Reading a minibinder's grip on a Tepidicaulis protein, one mutation at a time

The surface we were looking at is mostly the face of a beta sheet. It has a greasy middle, with charged side chains scattered around it and an aromatic ring near one edge. It belongs to a conserved protein from Tepidicaulis, and the sequence shown may be only one domain of it. The binder is a 66-residue minibinder.

Target sequence: MPSPIPVMAARWKEAWESLDPDRIADLYAPDAKHKSSVVARLAPEAKDNTLNGREEIRAYAKKVAGNISSFRADIIGVVTEGNKAAVEYWRVRNGEKAQRARVLELIEWEGEYLTDVRVYHE

Starting binder: EEEEEEEEEEEEEESEAAARRRFRRILKAMERRGGFSMDEKERRLVMKLLAKILEEDRRRREEEEE

Predicted starting complex, target first:
Amino acid sequence: MPSPIPVMAARWKEAWESLDPDRIADLYAPDAKHKSSVVARLAPEAKDNTLNGREEIRAYAKKVAGNISSFRADIIGVVTEGNKAAVEYWRVRNGEKAQRARVLELIEWEGEYLTDVRVYHE
Amino acid sequence: EEEEEEEEEEEEEESEAAARRRFRRILKAMERRGGFSMDEKERRLVMKLLAKILEEDRRRREEEEE
Repeated sequence: MPSPIPVMAARWKEAWESLDPDRIADLYAPDAKHKSSVVARLAPEAKDNTLNGREEIRAYAKKVAGNISSFRADIIGVVTEGNKAAVEYWRVRNGEKAQRARVLELIEWEGEYLTDVRVYHE
Repeated sequence: EEEEEEEEEEEEEESEAAARRRFRRILKAMERRGGFSMDEKERRLVMKLLAKILEEDRRRREEEEE
């Protein structure tokens, strides 16, 4: 197959690029955690930049979808070990390639559900 | 801290050690902005990703030695 990307990373990318809050949230286990400094900007009530649970993640995804017209995660590299992966990608919002940001995302899953996502960006 | 950054790391050949120091600086900056650090398992995984990226970058440079 031409893509070395693990299934869960591909599903994560596809869901976020859809900007559908329900597709995004439904990838996460009911008690999953999503942590990112961007969380503080859109959800300042979140403690320690952390969304706890699928429903907080759904609410956050709604805010993201309401604030941008498109999202792309153009993957630079992926390494997988067991049920964890590290993904480096260019985050492109609204088709603005000149304004892209380099992002490192650590994802963990159990079965078909994400359980922990930690996002680091430049 | 500044003296280590002023030593000739950028201007000679990009050695694996120099690339690892640059990558570590980038990771520290990312952790600072996020307000949280990676645990040991996560760090090990990220270092594997770095090794993959460094190998690709080295191959690109070898192609540019024309």

In the starting model, the binder covered this sheet with its second helix, its third helix and the loop between them. The third helix lay over the greasy part: binder Leu45, Val46 and Leu49 met the target's Val78, Val79, Ala85, Ala86 and Leu104. Binder Arg44 and Lys48 paired with the target's Glu81, and binder Glu42 with its Arg118. The second helix and the loop, from Met30 to Met38, gathered around the target's Tyr120 and the end of its chain.

A word on evidence: structures and outcomes alike were computed, with each verdict on binding derived from scoring the interface in a predicted structure, not from an experiment. Whether any of these designs really binds is unknown. Each round changed the incumbent, meaning the best design so far.

Round 1. Three mutations came together: Glu31 to Met, Glu42 to Ile and Lys48 to Arg. In the incumbent, Glu31 lay against the target's Tyr120, Glu42 paired with Arg118 and touched Leu106, and Lys48 paired with Glu81. Effect on target engagement: predicted to be reduced relative to the incumbent, which stayed. The model offered no trustworthy placement for the new side chains. Ile42 could not pair with Arg118, which may have contributed, but the three mutations can't be separated.

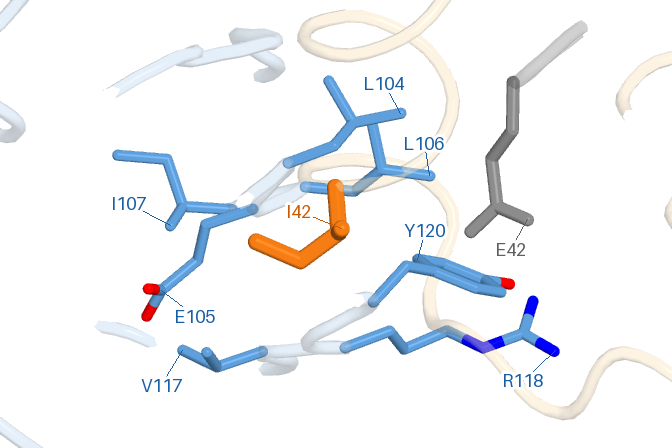
Close-up of binder Glu42 to Ile laid onto the earlier pose, near target Leu106, Arg118 and Tyr120, with the old side chain gray, the new one orange and the target's residues blue. Here and below, any dashes link polar atoms that lie close in one sampled model; only those that persist from model to model count as bonds in the text.

Round 2. Let's talk about Phe36 to Asp with Lys52 to Leu. Phe36, in the loop, rested on the target's Lys35, Arg118 and Tyr120; Lys52, on the third helix, bonded to the backbone of Val78 and lay along Val79. The pair was predicted to hurt binding, and the incumbent stayed. No reliable new contacts could be read. A small, charged Asp probably replaced Phe poorly beside Tyr120, though the Lys52 change may share the blame.

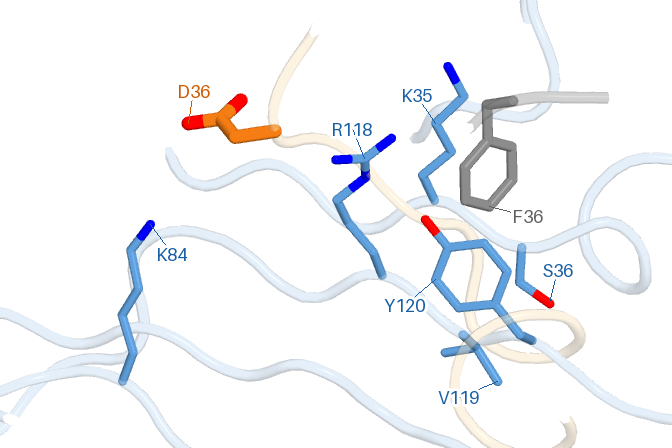
Close-up of binder Phe36 to Asp laid onto the earlier pose, with target Lys35, Arg118 and Tyr120.

Round 3. Here Phe36 to Gln was tried alone, against the same three target residues: Lys35, Arg118 and Tyr120. Incorporating it was predicted to reduce affinity, so the incumbent held. The new pose was again too uncertain to read. Gln is uncharged, so negative charge alone can't be the whole story at this position; the likelier common thread is the loss of a greasy side chain.

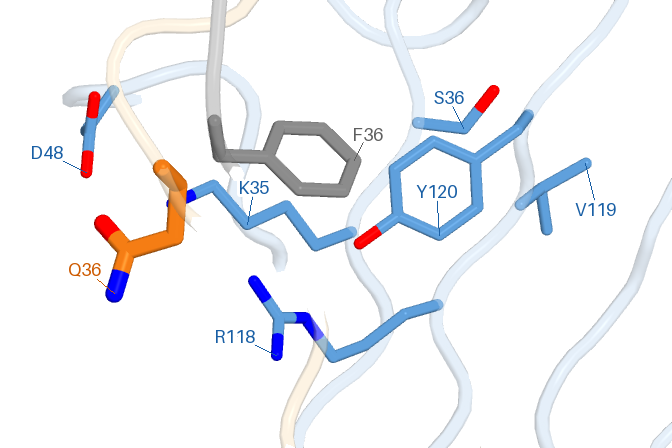
Close-up of binder Phe36 to Gln laid onto the earlier pose, with target Lys35, Arg118 and Tyr120.

Round 4. Next came Leu45 to Phe, on the third helix. Leu45 sat among the target's Val79, Lys84, Ala85 and Ala86. Predicted change in binding: a decrease, with the incumbent kept. The model did not settle on a dependable interface. Phe is greasy too, so size is the natural suspect: the ring may have been too bulky for this spot.

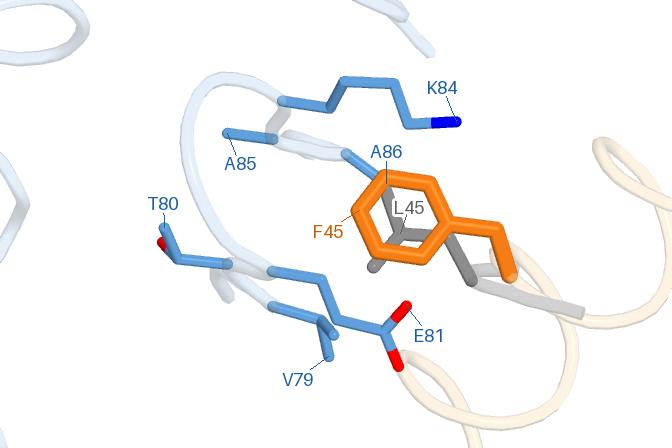
Close-up of binder Leu45 to Phe, with target Val79, Lys84, Ala85 and Ala86.

Round 5. Two mutations arrived together: Gly34 to Asn and Glu42 to Asp. Gly34's backbone hydrogen-bonded to the target's Asn49, while Glu42 paired with Arg118 and touched Leu106. Set against the incumbent, this variant was predicted to be a stronger binder, and it became the new incumbent. Asn34 bonded to the target's Ser37 and to the backbone of His121, and touched Tyr120. Asp42 kept Arg118 and Leu106 and added a pairing with Lys84, despite sitting near the like-charged Glu108. Some contacts from Glu31, Arg33 and Phe36 disappeared. The added polar contacts may explain the gain, but neither mutation can claim it alone.

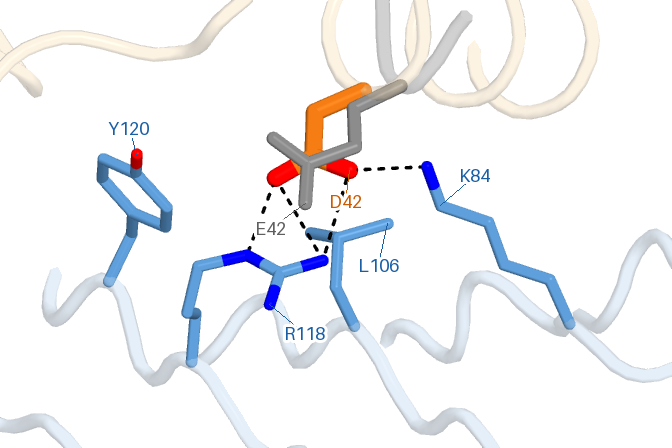
Close-up of binder Glu42 to Asp, with target Lys84, Leu106, Arg118 and Tyr120.

Round 6. Back to the loop, with Phe36 to Met. By now Phe36 touched the target's Lys35 and Tyr120. The mutation was predicted to strengthen binding, and the design carrying it became the incumbent. Met36 kept both contacts and added Ser36. Met is greasy like Phe but more flexible, which may have helped it settle here; the contacts themselves changed only a little.

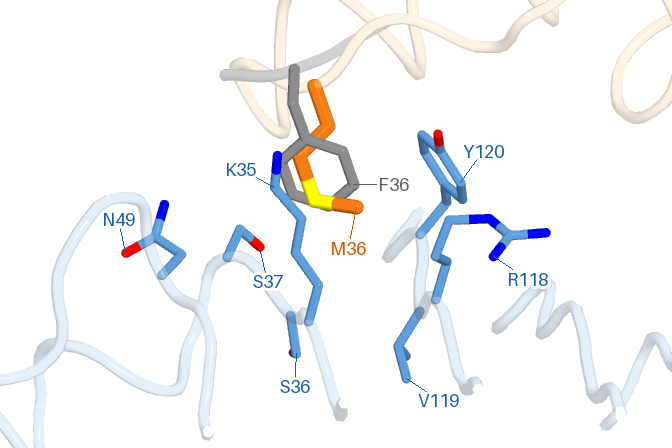
Close-up of binder Phe36 to Met, with target Lys35, Ser36 and Tyr120.

Round 7. Leu45 to Ala was paired with Leu50 to Met. Leu45 still touched the target's Val79, Lys84, Ala85 and Ala86, whereas Leu50 only grazed Glu88. Effect on target engagement: predicted to be greatly reduced relative to the incumbent, which stayed. No new contacts could be trusted. Ala45 would have left much less greasy surface to cover the target, a plausible cause, though Met50 was never tested apart from it.

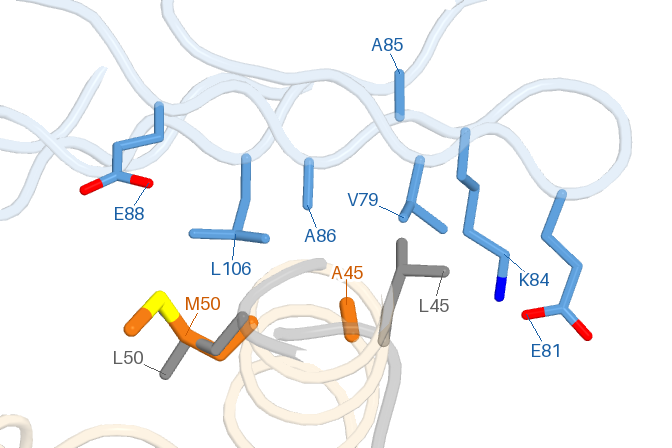
Close-up of binder Leu45 to Ala and Leu50 to Met, with target Val79, Lys84, Ala86 and Glu88.

Round 8. Let's talk about Leu49 to Val, one turn further along the third helix. Leu49 reached the target's Gly77, Val78, Val79, Ala86, Val87 and Glu88. The mutation was predicted to hurt binding, and the incumbent stayed. Val49 held on to Gly77, Val78 and Val79 but lost the other three. Lys48 gained a contact with Val79 as Lys52 lost one. The shorter side chain probably covered too little of the sheet.

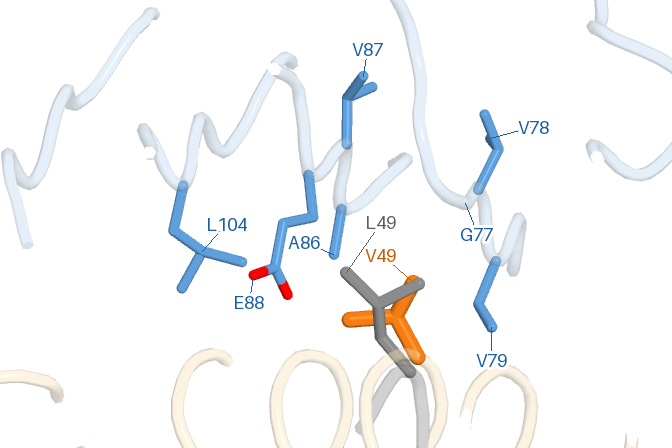
Close-up of binder Leu49 to Val, with target Gly77, Val79, Ala86 and Glu88.

Round 9. The mutation was Asn34 to Val. Asn34 bonded to the target's Ser37 and the backbone of His121, and also touched Tyr120. Incorporating Val was predicted to leave affinity about the same, so the incumbent was kept. Val34 lost the hydrogen bonds but touched Ser37, Tyr120 and His121. Met30 and Glu31 gained contacts, while Ser37, Lys52 and Ile53 of the binder lost some. Greasy contact may have made up for the missing polar bonds.

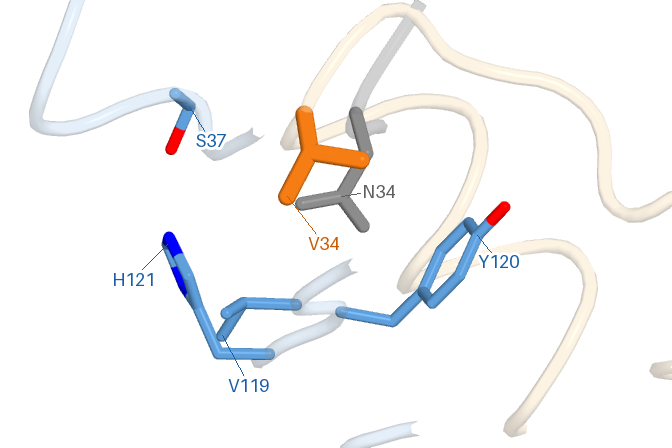
Close-up of binder Asn34 to Val, with target Ser37, Tyr120 and His121.

Round 10. Three mutations: Met36 to Glu, Leu50 to Ser and Ile53 to Thr. Met36 touched the target's Lys35, Ser36 and Tyr120; Leu50 grazed Glu88; Ile53 covered Ile76, Gly77 and Glu88. Predicted change in binding: a decrease, and the incumbent stayed. Glu36 did pair with Lys35, but it sat near the target's Asp48 and no longer touched Tyr120. Thr53 kept only a slight touch on Glu88, and Ser50 had no lasting contact. Less greasy cover is a fair guess at the cause, with no way to divide it among the three.

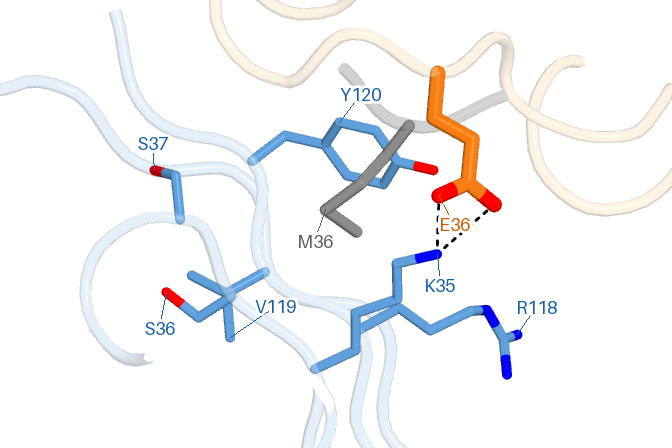
Close-up of binder Met36 to Glu, with target Lys35, Ser36, Arg118 and Tyr120.

Round 11. Asn34 to Tyr, Lys41 to Arg and Leu45 to Lys came as a set. Asn34 bonded to the target's Ser37 and His121 backbone, Lys41 only brushed Lys84, and Leu45 filled its usual place by Val79, Lys84, Ala85 and Ala86. Set against the incumbent, the variant was predicted to be a far weaker binder, and the incumbent stayed. The pose was too unsure to show new contacts. Lys45 would have put positive charge near the target's Lys84, which may have hurt, but the set was never split.

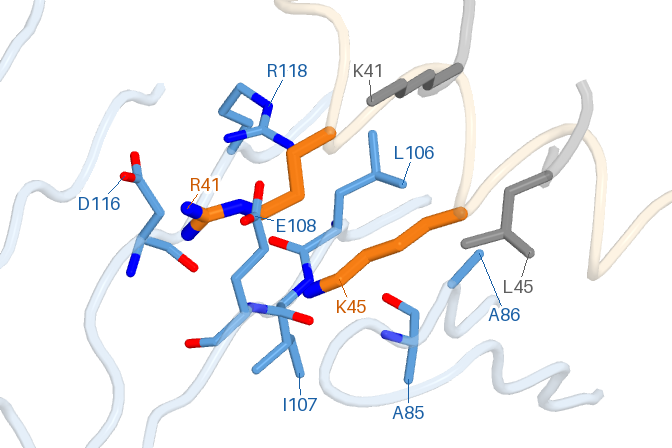
Close-up of binder Leu45 to Lys and Lys41 to Arg laid onto the earlier pose, with target Ala85, Ala86, Leu106 and Glu108.

Round 12. Glu56 to Asp changed a residue late in the third helix that had no lasting contact with the target. It was predicted to leave binding about the same, and the incumbent was kept. Asp56 made no lasting contact either. Elsewhere, Leu49 gained Leu104 and Lys52 lost its bond to the Val78 backbone. With the charge unchanged and the target out of reach, a flat result was unsurprising.

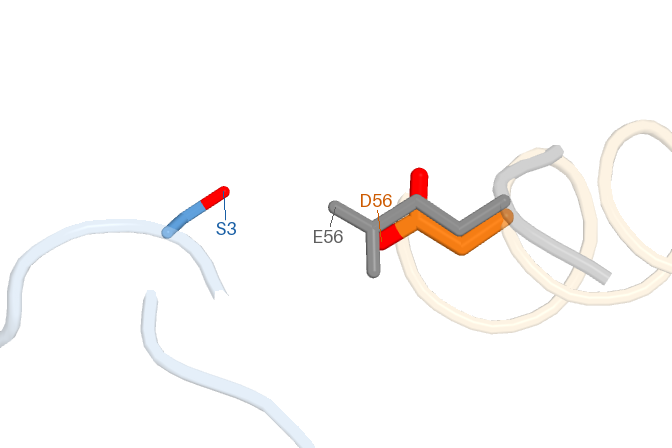
Close-up of binder Glu56 to Asp, with target Ser3.

Round 13. Val46 to Gly, Lys48 to Arg and Glu56 to Gly went in together. Val46 touched the target's Leu104 and Leu106, Lys48 paired with Glu81, and Glu56 touched nothing lasting. Effect on target engagement: predicted to be greatly reduced relative to the incumbent, which stayed. Gly46 kept only a faint touch on Ala86. Arg48 still paired with Glu81 and also met Val79, while Asp42 lost its pairing with Lys84 and Leu45 lost contacts. Glycine's missing side chain may have opened a gap over the leucines, though the other changes can't be cleared.

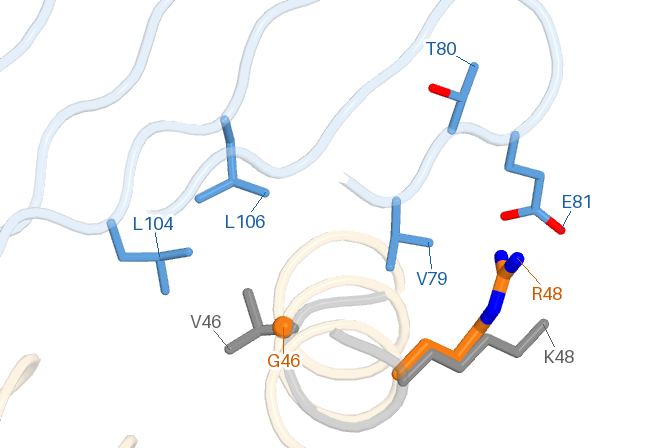
Close-up of binder Lys48 to Arg and Val46 to Gly, with target Val79, Glu81, Leu104 and Leu106.

Round 14. Let's talk about Met38 to Gln, a single mutation in the loop. Met38 lay against the target's Tyr120. The mutation was predicted to hurt binding badly, so the incumbent held. No believable new contact emerged. Gln is close to Met in size but polar, so the loss of greasy character beside the aromatic ring is the likely reason.

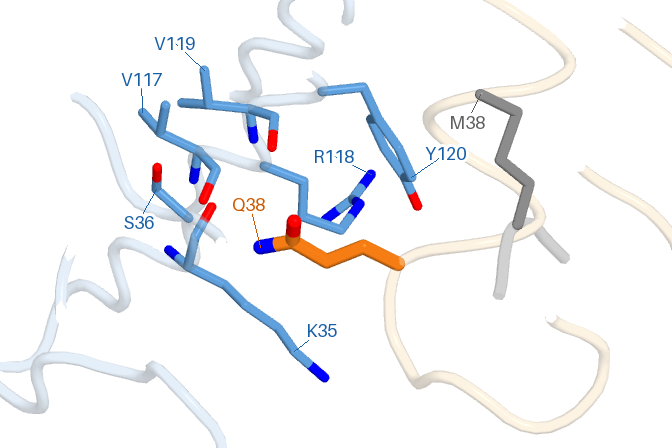
Close-up of binder Met38 to Gln laid onto the earlier pose, with target Lys35, Arg118 and Tyr120.

Round 15. Leu45 to His went in alone, at the position touching the target's Val79, Lys84, Ala85 and Ala86. Incorporating it was predicted to reduce affinity greatly, and the incumbent stayed. The model gave no dependable contacts for His45. A polar ring probably suited this mostly greasy spot poorly.

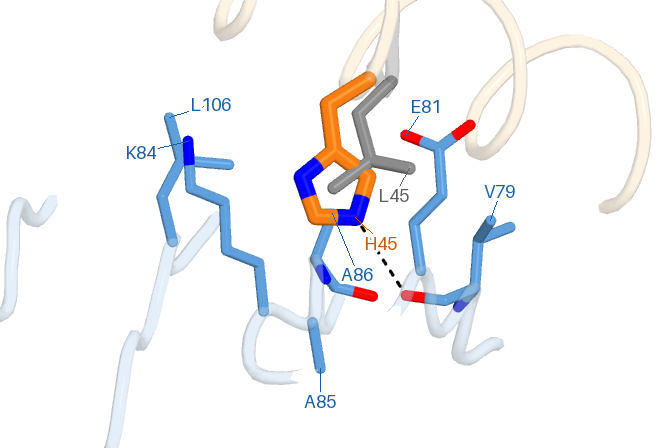
Close-up of binder Leu45 to His, with target Val79, Lys84, Ala85 and Ala86.

Round 16. Three more together: Ile26 to Lys, Met30 to Leu and Ser37 to Pro. Ile26 had no lasting contact; Met30 touched the target's Leu104, Tyr120 and Glu122; Ser37's backbone hydrogen-bonded to Tyr120. Predicted change in binding: a large increase, and this design became the incumbent. Lys26 paired with the target's Glu88 and Glu122, though near the like-charged Arg102. Leu30 kept Tyr120 and Glu122, and Pro37 kept its backbone bond. Met36 gained a backbone bond to Tyr120, and Leu49 gained Leu104. The new charge pairs may have helped, but the credit belongs to the trio.

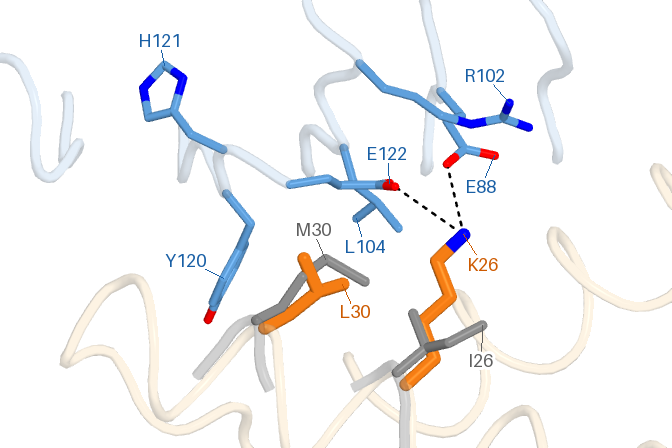
Close-up of binder Met30 to Leu and Ile26 to Lys, with target Glu88, Arg102, Tyr120 and Glu122.

Round 17. Arg33 to Lys was tested by itself. Arg33 bonded to the backbone of the target's His121 and lay against Glu122. Set against the incumbent, the variant was predicted to be a roughly equivalent binder, so the incumbent was kept. Lys33 stayed against Glu122 and bonded to that residue's backbone instead. Both side chains are long and positively charged, which probably explains the easy swap.

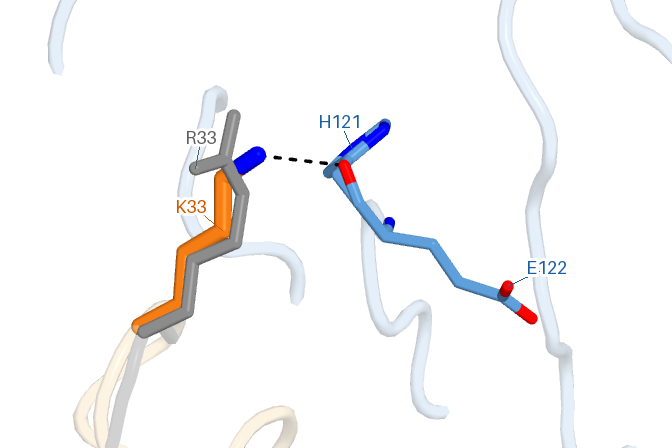
Close-up of binder Arg33 to Lys, with target His121 and Glu122.

Round 18. Arg33 to Lys returned with Leu49 to Val and Ile53 to Ser. Arg33 had the contacts just described; Leu49 spanned the target's Gly77 to Val79, Ala86 to Glu88 and Leu104; Ile53 covered Ile76, Gly77 and Glu88. The combination was predicted to weaken binding, and the incumbent stayed. Val49 lost Val87, Glu88 and Leu104. Ser53 kept Ile76 and bonded to Glu88, but lost Gly77. Since Lys33 alone had changed little, the smaller side chains at 49 and 53 are the likelier cause.

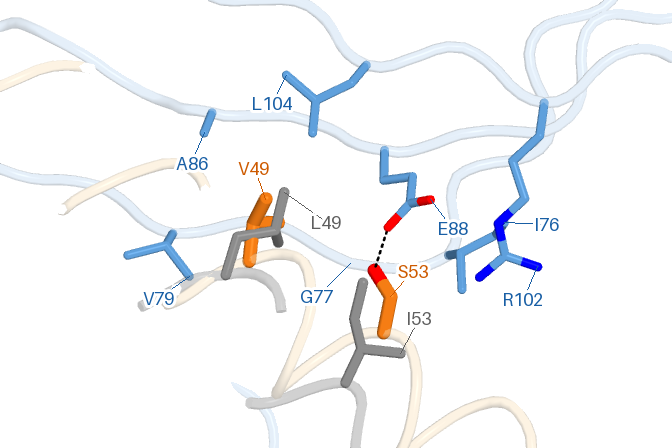
Close-up of binder Leu49 to Val and Ile53 to Ser, with target Ile76, Gly77, Glu88 and Leu104.

Round 19. Glu1 to Asp joined the same two mutations, Leu49 to Val and Ile53 to Ser. Glu1 had no lasting contact, while Leu49 and Ile53 covered the same stretch of sheet as before. Effect on target engagement: predicted to be reduced relative to the incumbent, which stayed. Val49 and Ser53 repeated their losses, and Asp1 touched nothing lasting. New contacts from Arg44, Lys48 and Leu50 did not rescue the design. Reduced greasy cover again seems the likeliest reason.

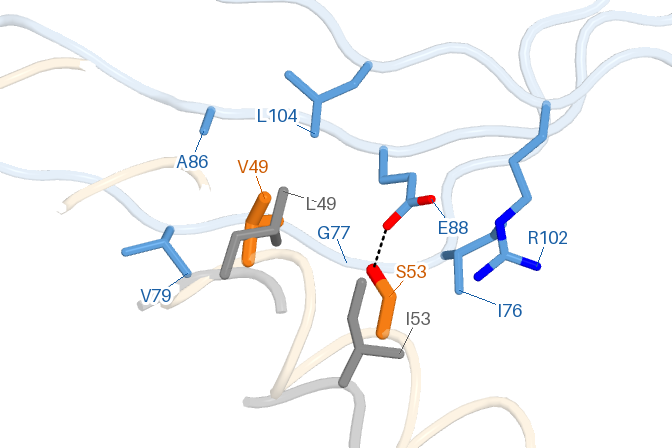
Close-up of binder Leu49 to Val and Ile53 to Ser, with target Ile76, Gly77, Glu88 and Leu104.

The overall best was therefore the design from round 16, predicted to bind far better than the start. It carried Ile26 to Lys, Met30 to Leu, Gly34 to Asn, Phe36 to Met, Ser37 to Pro and Glu42 to Asp.

Best design: EEEEEEEEEEEEEESEAAARRRFRRKLKALERRNGMPMDEKDRRLVMKLLAKILEEDRRRREEEEE

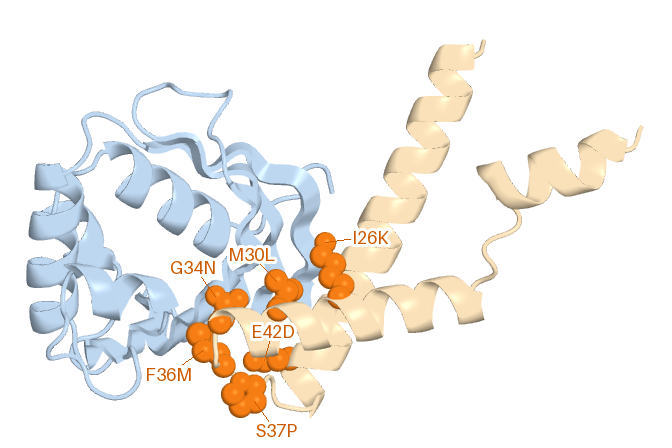
The whole final complex, with the target pale blue, the binder pale orange, and the side chains that differ from the start shown as orange spheres.

So what did this target want from a binder, as far as the predictions go? Above all, they favored greasy cover from the third helix. Position 45 wanted Leu: Phe and His each lost alone, and Ala and Lys lost in company. Position 49 also wanted Leu, since even Val fell short. Val46 and Ile53 looked worth keeping, but they were only changed alongside other residues.

Around the target's Tyr120, the predictions favored greasy, flexible side chains in the loop. Met did best at 36, and replacing Met38 with Gln was costly. Polar or acidic side chains at 36 are best avoided.

Charge worked at the rim, where it met its opposite. Asp42 faced the target's Lys84 and Arg118, Lys26 faced Glu88 and Glu122, and Lys48 faced Glu81. The first two came in with other mutations, so their own shares remain unknown. Position 33 accepted either Arg or Lys, and position 34 either Asn or Val. Position 56, out of the target's reach, mattered little when Glu became Asp.

In short, the predictions favor keeping the greasy center well filled, placing charges opposite their partners, and being wary of shrinking or polarizing the side chains that cover the sheet.